Target, the bacterial protein YjdM (possibly a single domain of it): MSALPNCPQCNSEYTYEDGTVYICPECAHEWSANSSETDTDKLVIKDSNGNLLQDGDSITVIKDLKVKGSSSVVKVGTKVKNIRLVEGDHDIDCKITGIGPMKLKSIFVKKA

Starting minibinder: SNPFFDSPETRRLAELIAQEAVEAKRAGRLRKLRGIINWVAKDLADQDPKLARAAQRLMRERL

In silico complex, binder last:
């Protein structure tokens, strides 16, 4: 039997140990090999400066971002409120005035 | 000029993207790593082709 546990997120058996943590390559979940999981409920997302982000935070866009399916552009310096952190191909769900729902990568923002 | 840097912002963002990919690989998060590579090749390339190219070059060199 393998000494490695299945991923608690997706039940993948392809988990790896990296020092003091287990990591799932299927869903990118990390948990401690010997202690509790992180306090952030596995959604540790940091802005472009390394500052930790949380649901409801305000951020400022640091790069012009094209809106998918639109000619609109989110300009650098745009403030965005009430962000929601997600896991996946992007890190942040939010709504931008005049544009609507937007999906952002945390490297394109800084905490306000 | 530098082949994958048009501006200081492009260089910094490409470095951050590559760092995220390298950290995902080091952490054994291969699905996240693949997701970053695909996002760069698909979404980012449509949004900012120069940044996408710079990020792909850095990931190619560091992964």
């Amino acid at each position: 039997m393998s000494a490695l546990p299945n991923c608690p997120q997706c039940n993948s058996e392809y988990t790896y140990e990296d020092g003091t943590v287990y990591i799932c390559p299927e869903c990118a979940h990390e948990w401690s090999a010997n202690s509790s999981e992180t306090d952030t409920d596995k959604l540790v997302i940091k802005d472009s400066n390394g500052n930790l982000l949380q649901d409801g935070d305000s951020i400022t866009v640091i790069k012009d971002l094209k809106v998918k399916g639109s000619s609109s552009v989110v300009k650098v310096g745009t403030k965005v409120k009430n962000i929601r952190l997600v896991e996946g191909d992007h890190d942040i769900d939010c709504k931008i005035t005049g544009i609507g729902p937007m999906k952002l990568k945390s490297i394109f923002v800084k905490k306000a | 000029s530098n082949p994958f840097f048009d501006s200081p912002e492009t260089r910094r963002l490409a470095e951050l993207i590559a760092q995220e990919a390298v950290e995902a690989k080091r952490a054994g998060r291969l699905r996240k790593l693949r997701g970053i590579i695909n996002w760069v090749a698909k979404d980012l390339a449509d949004q900012d082709p120069k940044l996408a190219r710079a990020a792909q070059r850095l990931m190619r060199e560091r992964l």

The site is mostly loops, with nonpolar Ile107 and Phe108 amid charged residues such as Lys63, Lys66, Asp91 and Lys105. From the binder's first helix, Leu13, Leu16 and Ile17 rest against the target's Lys63 and Phe108, Ser48, and Ile107, respectively. Further along the binder, Trp39, Leu44 and Leu51 also reach that Phe108. All structures and binding effects here, however plausible, are predictions rather than measurements.

## Trial 1: L13F, R29N, G35D

Binder Leu13 lies against the target's Lys63 and Phe108, while Arg29 and Gly35 make no lasting contact. Per the model, these substitutions probably enhance recognition of the target, and the variant becomes the current lead.

The binder shifts, Phe13 adds the target's Ile62 to those contacts, Asp35 grazes its Gly88, and Asn29 stays free. A larger ring plausibly covers this nonpolar patch better, though the three changes share the credit.

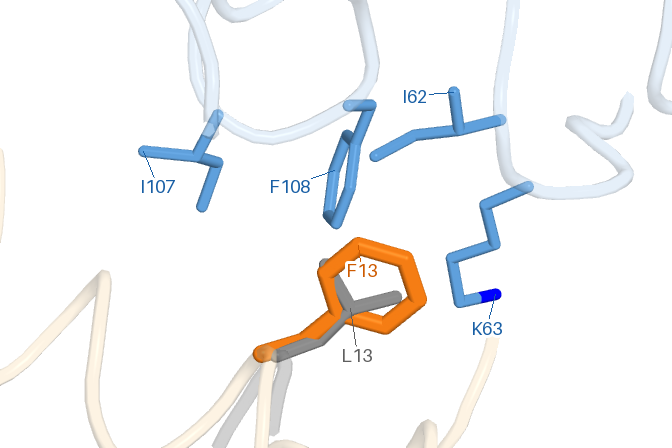
L13F beside target Ile62, Lys63, Ile107 and Phe108, with the old side chain gray, the new one orange and target residues blue. In every panel, a dashed line is a polar contact in that particular model; only those that persist from model to model count as bonds in the text.

## Trial 2: F13I, E20Q, R31K

Binder Phe13 covers the target's Ile62, Lys63 and Phe108; Glu20 and Arg31 have no steady partner in this lead. What follows for predicted binding is impairment.

In a shifted pose, Ile13 misses target Ile62 and binder Leu51 leaves target Phe108. Gln20 meets target Ile107, and Lys31 touches nothing. Thinner packing around position 13 is a likely cause.

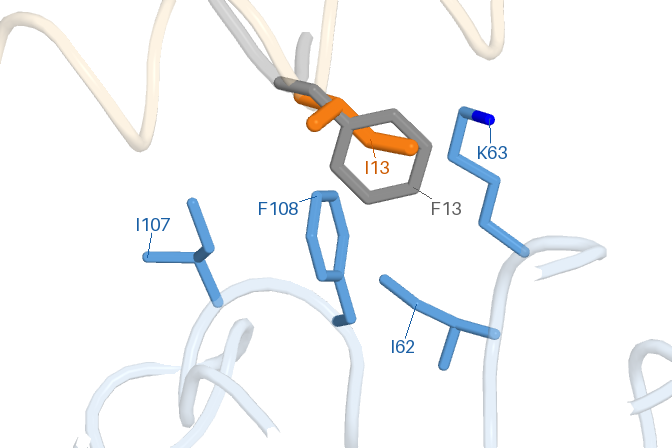
F13I with target Ile62, Lys63, Ile107 and Phe108.

## Trial 3: R31H

Binder Arg31, in the second helix, has no stable contact with the target. With R31H, the computed association is on par with the current lead, which stays. His31 finds no partner either, presumably why the change matters so little.

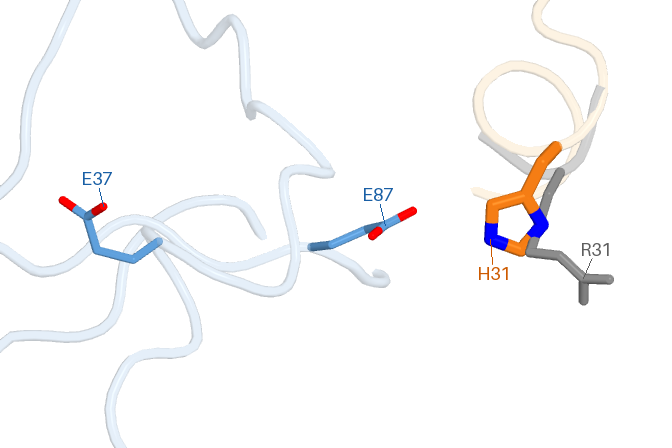
R31H with target Glu37 and Glu87.

## Trial 4: D48T

Asp48, in a binder loop, forms a salt bridge with the target's Lys63. By the model's reckoning, the D48T variant is a far weaker binder than the current lead.

No reliable pose emerges. Threonine is uncharged and cannot keep the bridge, which probably anchors this end of the interface, though it might also disturb the loop's shape.

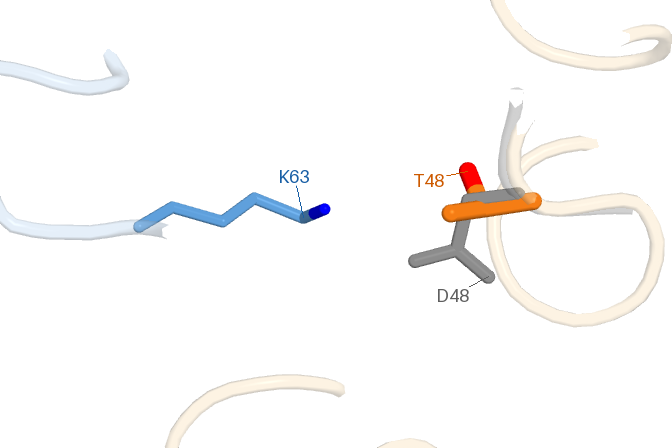
D48T overlaid on the lead's pose, with target Lys63.

## Trial 5: N2P, V40A

Neither Asn2, near the binder's N-terminus, nor Val40, in its second helix, steadily touches the target. All told, the variant is predicted to bind more strongly, and it takes over as the current lead.

Pro2 and Ala40 make no contacts either, but the binder repositions. Its Arg12 hydrogen-bonds to target Ser48, Glu20 pairs with target Lys105, and Asp35 settles against target Asp89, while Leu51 leaves target Phe108. The benefit seems indirect, perhaps through how the helices sit together, and cannot be assigned to either substitution.

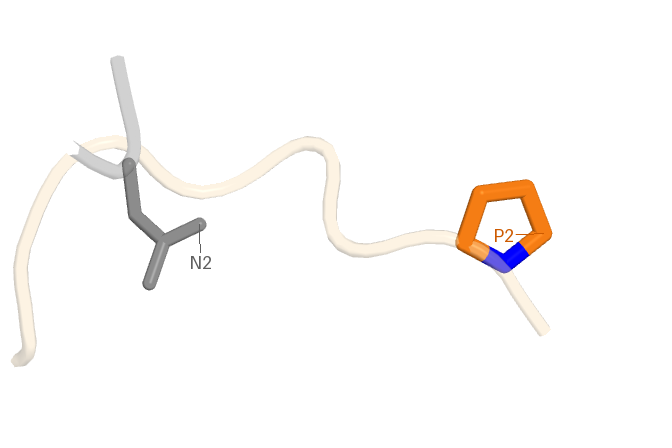
N2P, with no target residue near enough to draw.

## Trial 6: F13L, L16M, K32R

Binder Phe13 sits on the target's Ile62, Lys63 and Phe108, Leu16 on its Ser48 and Ile107, and Lys32 on its Gly88. Per the model, these substitutions probably impair recognition severely.

The pose moves, leaving Leu13 only brushing the target and Met16 off target Ile107. Arg32 bridges to target Asp91 but nears the like-charged Lys105. Binder Arg12, Glu20 and Trp39 lose their links to target Ser48, Lys105 and His90. New packing by binder Leu44 and Gln47 apparently cannot offset a loosened first helix.

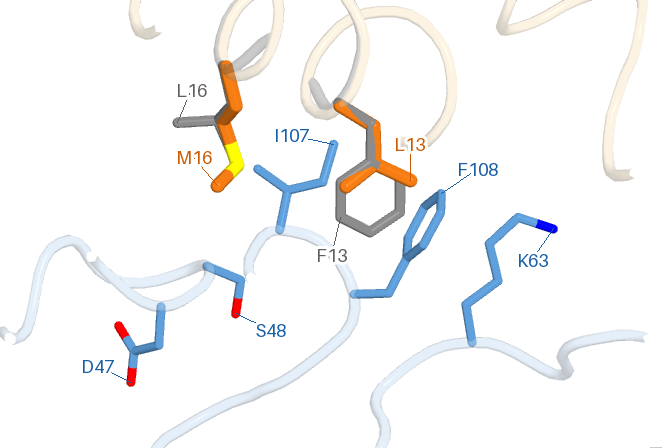
F13L and L16M with target Ser48, Lys63, Ile107 and Phe108.

## Trial 7: I17M, E20M, N29Q

Binder Ile17 rests on the target's Ile107, Glu20 pairs with its Lys105 while lying near Asp91, and Asn29 skims its Glu87. The expected consequence for binding is a large impairment.

The model cannot place this variant with confidence. Met20 would remove repulsion from target Asp91 but also forfeit the salt bridge, and flexible Met17 may fit less snugly; the individual effects remain unresolved.

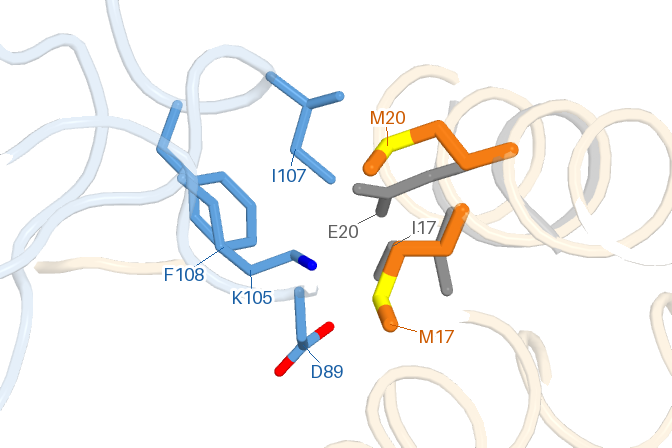
E20M and I17M overlaid on the lead's pose, with target Asp89, Lys105, Ile107 and Phe108.

## Trial 8: Q47D

Binder Gln47 lies against the target's Lys66 and hydrogen-bonds to its backbone. For the Q47D variant, predicted association matches the current lead, which is retained.

Asp47 keeps the packing without the hydrogen bond. Either that bond is worth little, or a negative charge near the lysine compensates.

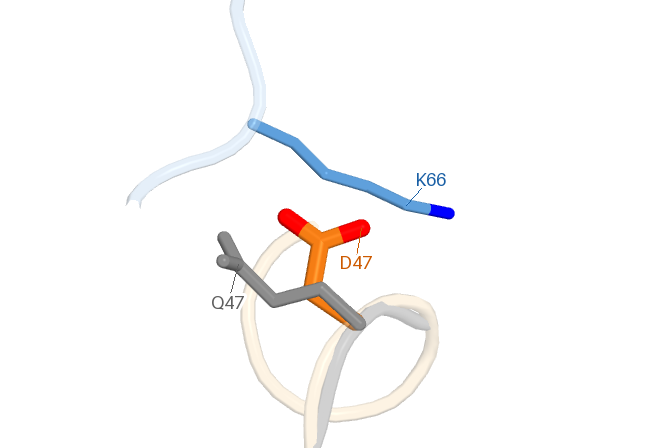
Q47D with target Lys66.

## Trial 9: L30R

Leu30, at the start of the binder's second helix, has no steady target partner. By the model's reckoning, the L30R variant is a weaker binder than the current lead.

Arg30 has no partner either, but the pose changes. Binder Glu20 loses its bridge to target Lys105, Trp39 leaves target His90, and Gln47 loses its hydrogen bond, while contacts form with target Leu65, Lys66 and Phe108. The cost may lie in this rearrangement more than in arginine itself.

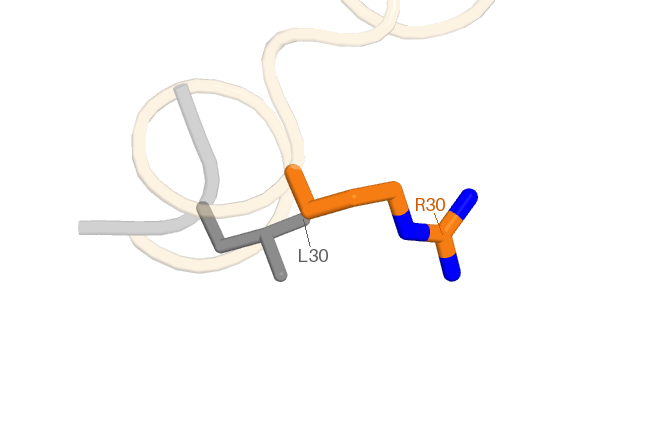
L30R, with no target residue within drawing range.

## Trial 10: E9I, L16F, I17Q

In the binder's first helix, Glu9 is free of the target, Leu16 contacts its Ser48 and Ile107, and Ile17 also contacts Ile107. All told, the variant is predicted to bind far more weakly.

It has no dependable pose. Both residues covering target Ile107 change, one becoming bulkier and the other polar, which plausibly spoils the fit.

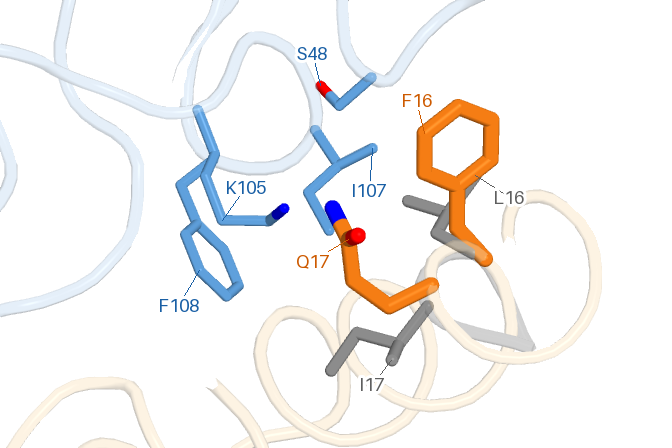
L16F and I17Q overlaid on the lead's pose, with target Ser48, Lys105, Ile107 and Phe108.

## Trial 11: F13L, D35G

These substitutions restore two starting residues, replacing binder Phe13, on the target's Ile62, Lys63 and Phe108, and Asp35, against its Asp89. Per the model, recognition probably suffers greatly.

Leu13 makes only glancing contacts and Gly35 none. As in trial 6, the links to target Ser48, Lys105 and His90 disappear, despite new contacts from binder Trp39, Leu44 and Asp46. The shared F13L is the natural suspect, although glycine may also destabilize the second helix.

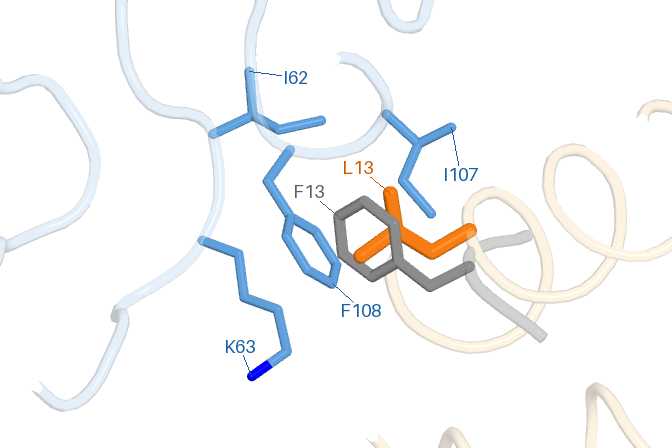
F13L with target Ile62, Lys63, Ile107 and Phe108.

## Trial 12: F13Y, L16M, E20K

Binder Phe13 and Leu16 cover the patch around the target's Phe108 and Ile107, and Glu20 bridges to its Lys105. What follows for modelled binding is severe impairment.

No convincing pose is found. Lys20 would face a like charge in target Lys105, and Tyr13 would bring a hydroxyl to a largely nonpolar patch. Either, or Met16, could be responsible.

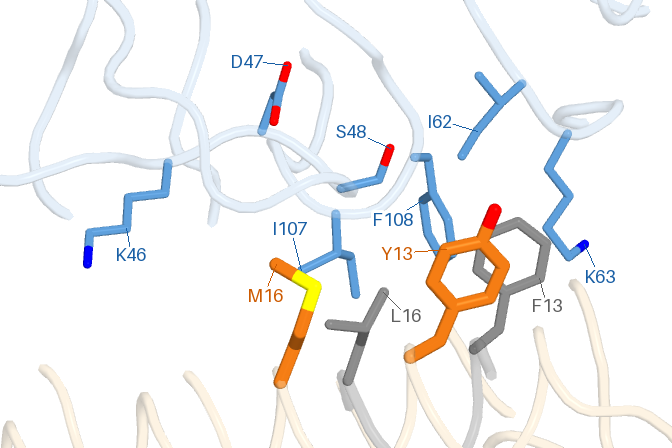
F13Y and L16M with target Ser48, Ile62, Lys63, Ile107 and Phe108.

## Trial 13: K42T, Q47D

Binder Lys42 makes no lasting contact, while Gln47 packs and hydrogen-bonds at the target's Lys66. With both replaced, computed association is level with the current lead, and neither change is kept.

Thr42 stays off the target and Asp47 still lies against that lysine, suggesting both positions have some latitude.

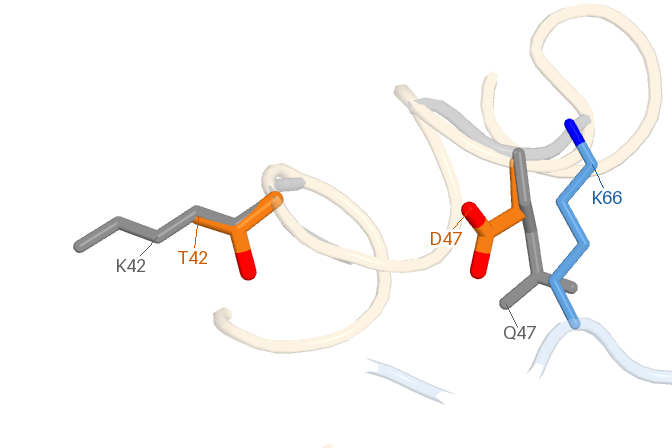
Q47D and K42T with target Lys66.

## Trial 14: F13T

Binder Phe13, spanning the target's Ile62, Lys63 and Phe108, is now replaced alone. By the model's reckoning, the F13T variant is a much weaker binder than the current lead.

Its placement is uncertain. Small, polar threonine probably leaves the patch uncovered, and this isolated substitution is the clearest evidence that position 13 matters.

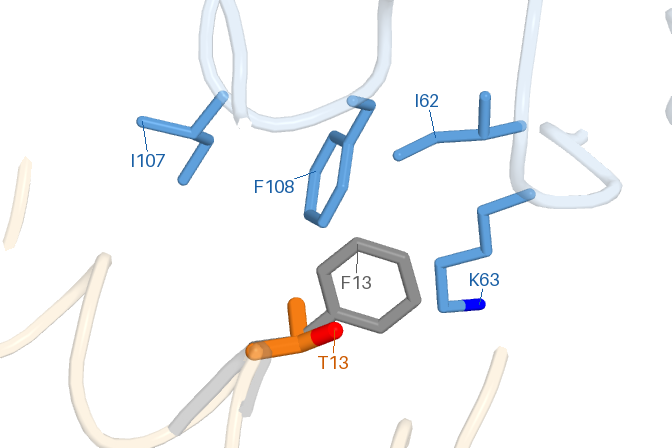
F13T overlaid on the lead's pose, with target Ile62, Lys63, Ile107 and Phe108.

## Trial 15: P3E

Pro3, in the binder's N-terminal loop, has no steady contact with the target. All told, the P3E variant is predicted to bind more strongly, and it becomes the current lead.

Glu3 makes no steady contact either, so the contacts do not explain the gain.

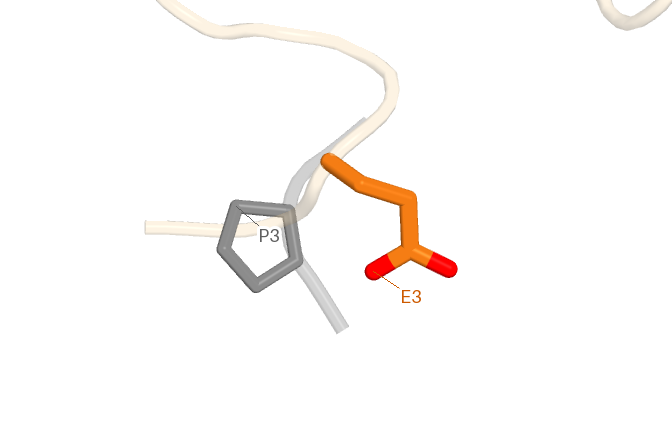
P3E, with no target residue close enough to show.

## Trial 16: Q47D

In the new lead, binder Gln47 still lies against the target's Lys66 and bonds to its backbone. Per the model, Q47D probably leaves recognition intact, and the lead stands. Asp47 again retains only the packing, which appears to suffice.

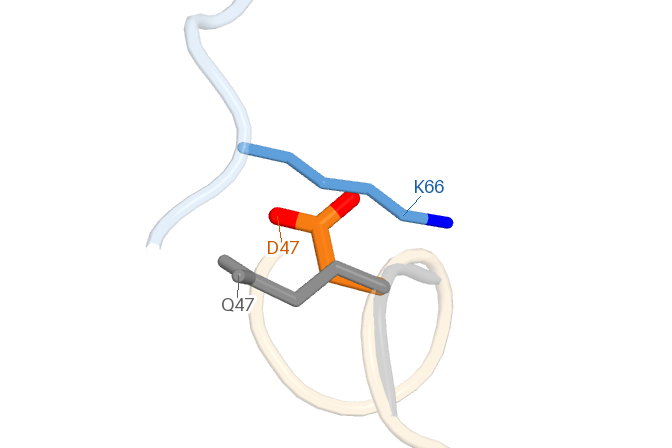
Q47D with target Lys66.

## Trial 17: L30R, Q47D, K50A

Binder Leu30 and Lys50, the latter in the third helix, lack steady contacts; Gln47 meets the target's Lys66. The predicted result is no net effect on binding, so the lead is unchanged.

Arg30 and Ala50 stay free, Asp47 keeps its packing, and binder Asp43 stops packing against target Lys68. The pose shift of trial 9 does not recur, so the cost of L30R seems to depend on the surrounding sequence.

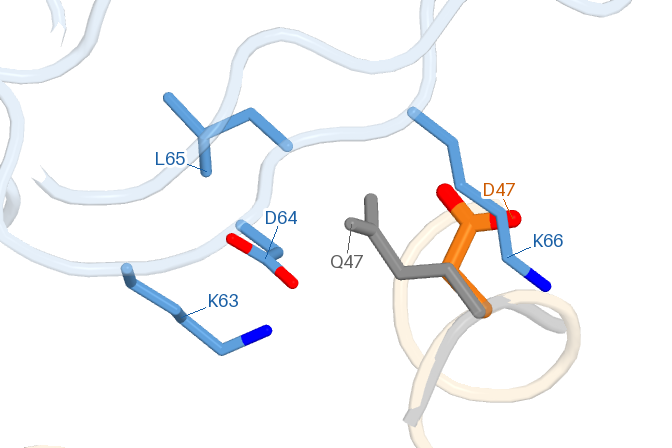
Q47D with target Lys63, Asp64, Leu65 and Lys66.

## Trial 18: Q47D, K50A

Binder Gln47 contacts the target's Lys66, and Lys50 has no regular partner. For this variant, modelled association is on par with the current lead, which stays.

Asp47 remains against the lysine and Ala50 off the target. The match with trial 17 suggests that L30R makes little difference in this background.

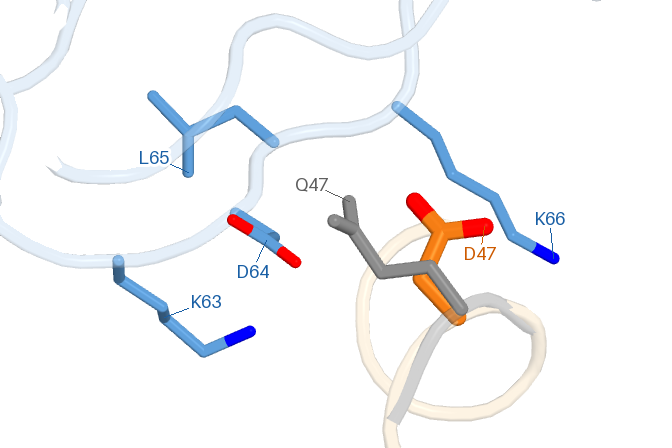
Q47D beside target Lys63, Asp64, Leu65 and Lys66.

## The overall lead and what the target wants

The best design comes from trial 15 and carries N2P, P3E, L13F, R29N, G35D and V40A. It has a confidently modelled interface and is predicted to bind far better than the start.

Final minibinder: SPEFFDSPETRRFAELIAQEAVEAKRAGNLRKLRDIINWAAKDLADQDPKLARAAQRLMRERL

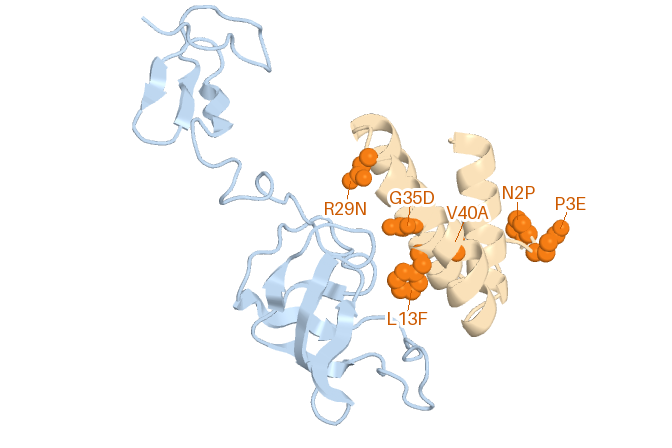
The final complex, with the target pale blue, the binder pale orange and side chains that differ from the start as orange spheres.

The predictions favor a nonpolar center: binder Phe13 over the target's Ile62, Lys63 and Phe108, aliphatic Leu16 and Ile17 on its Ile107, and Trp39 against its His90, Lys105 and Phe108. Every variant replacing Phe13, Leu16 or Ile17 fares worse, though only F13T is tested alone and Trp39 is never varied.

Around that center, they favor acidic side chains facing the target's lysines. Binder Asp48 with target Lys63 has the most direct support, and Glu20 with target Lys105 is backed by combined substitutions. Binder Asp43 and Asp46 also pair with target Lys68 and Lys66, while Arg12 hydrogen-bonds to target Ser48 and Asn49, and Asn29 to target Glu87, though none is tested in isolation.

Binder positions 31, 42, 47 and 50 tolerate the changes tried, and positions away from the interface can still help. The predictions argue against a smaller or more polar residue at binder position 13, bulk at 16 combined with polarity at 17, and giving up the negative charge at 48 or, probably, at 20.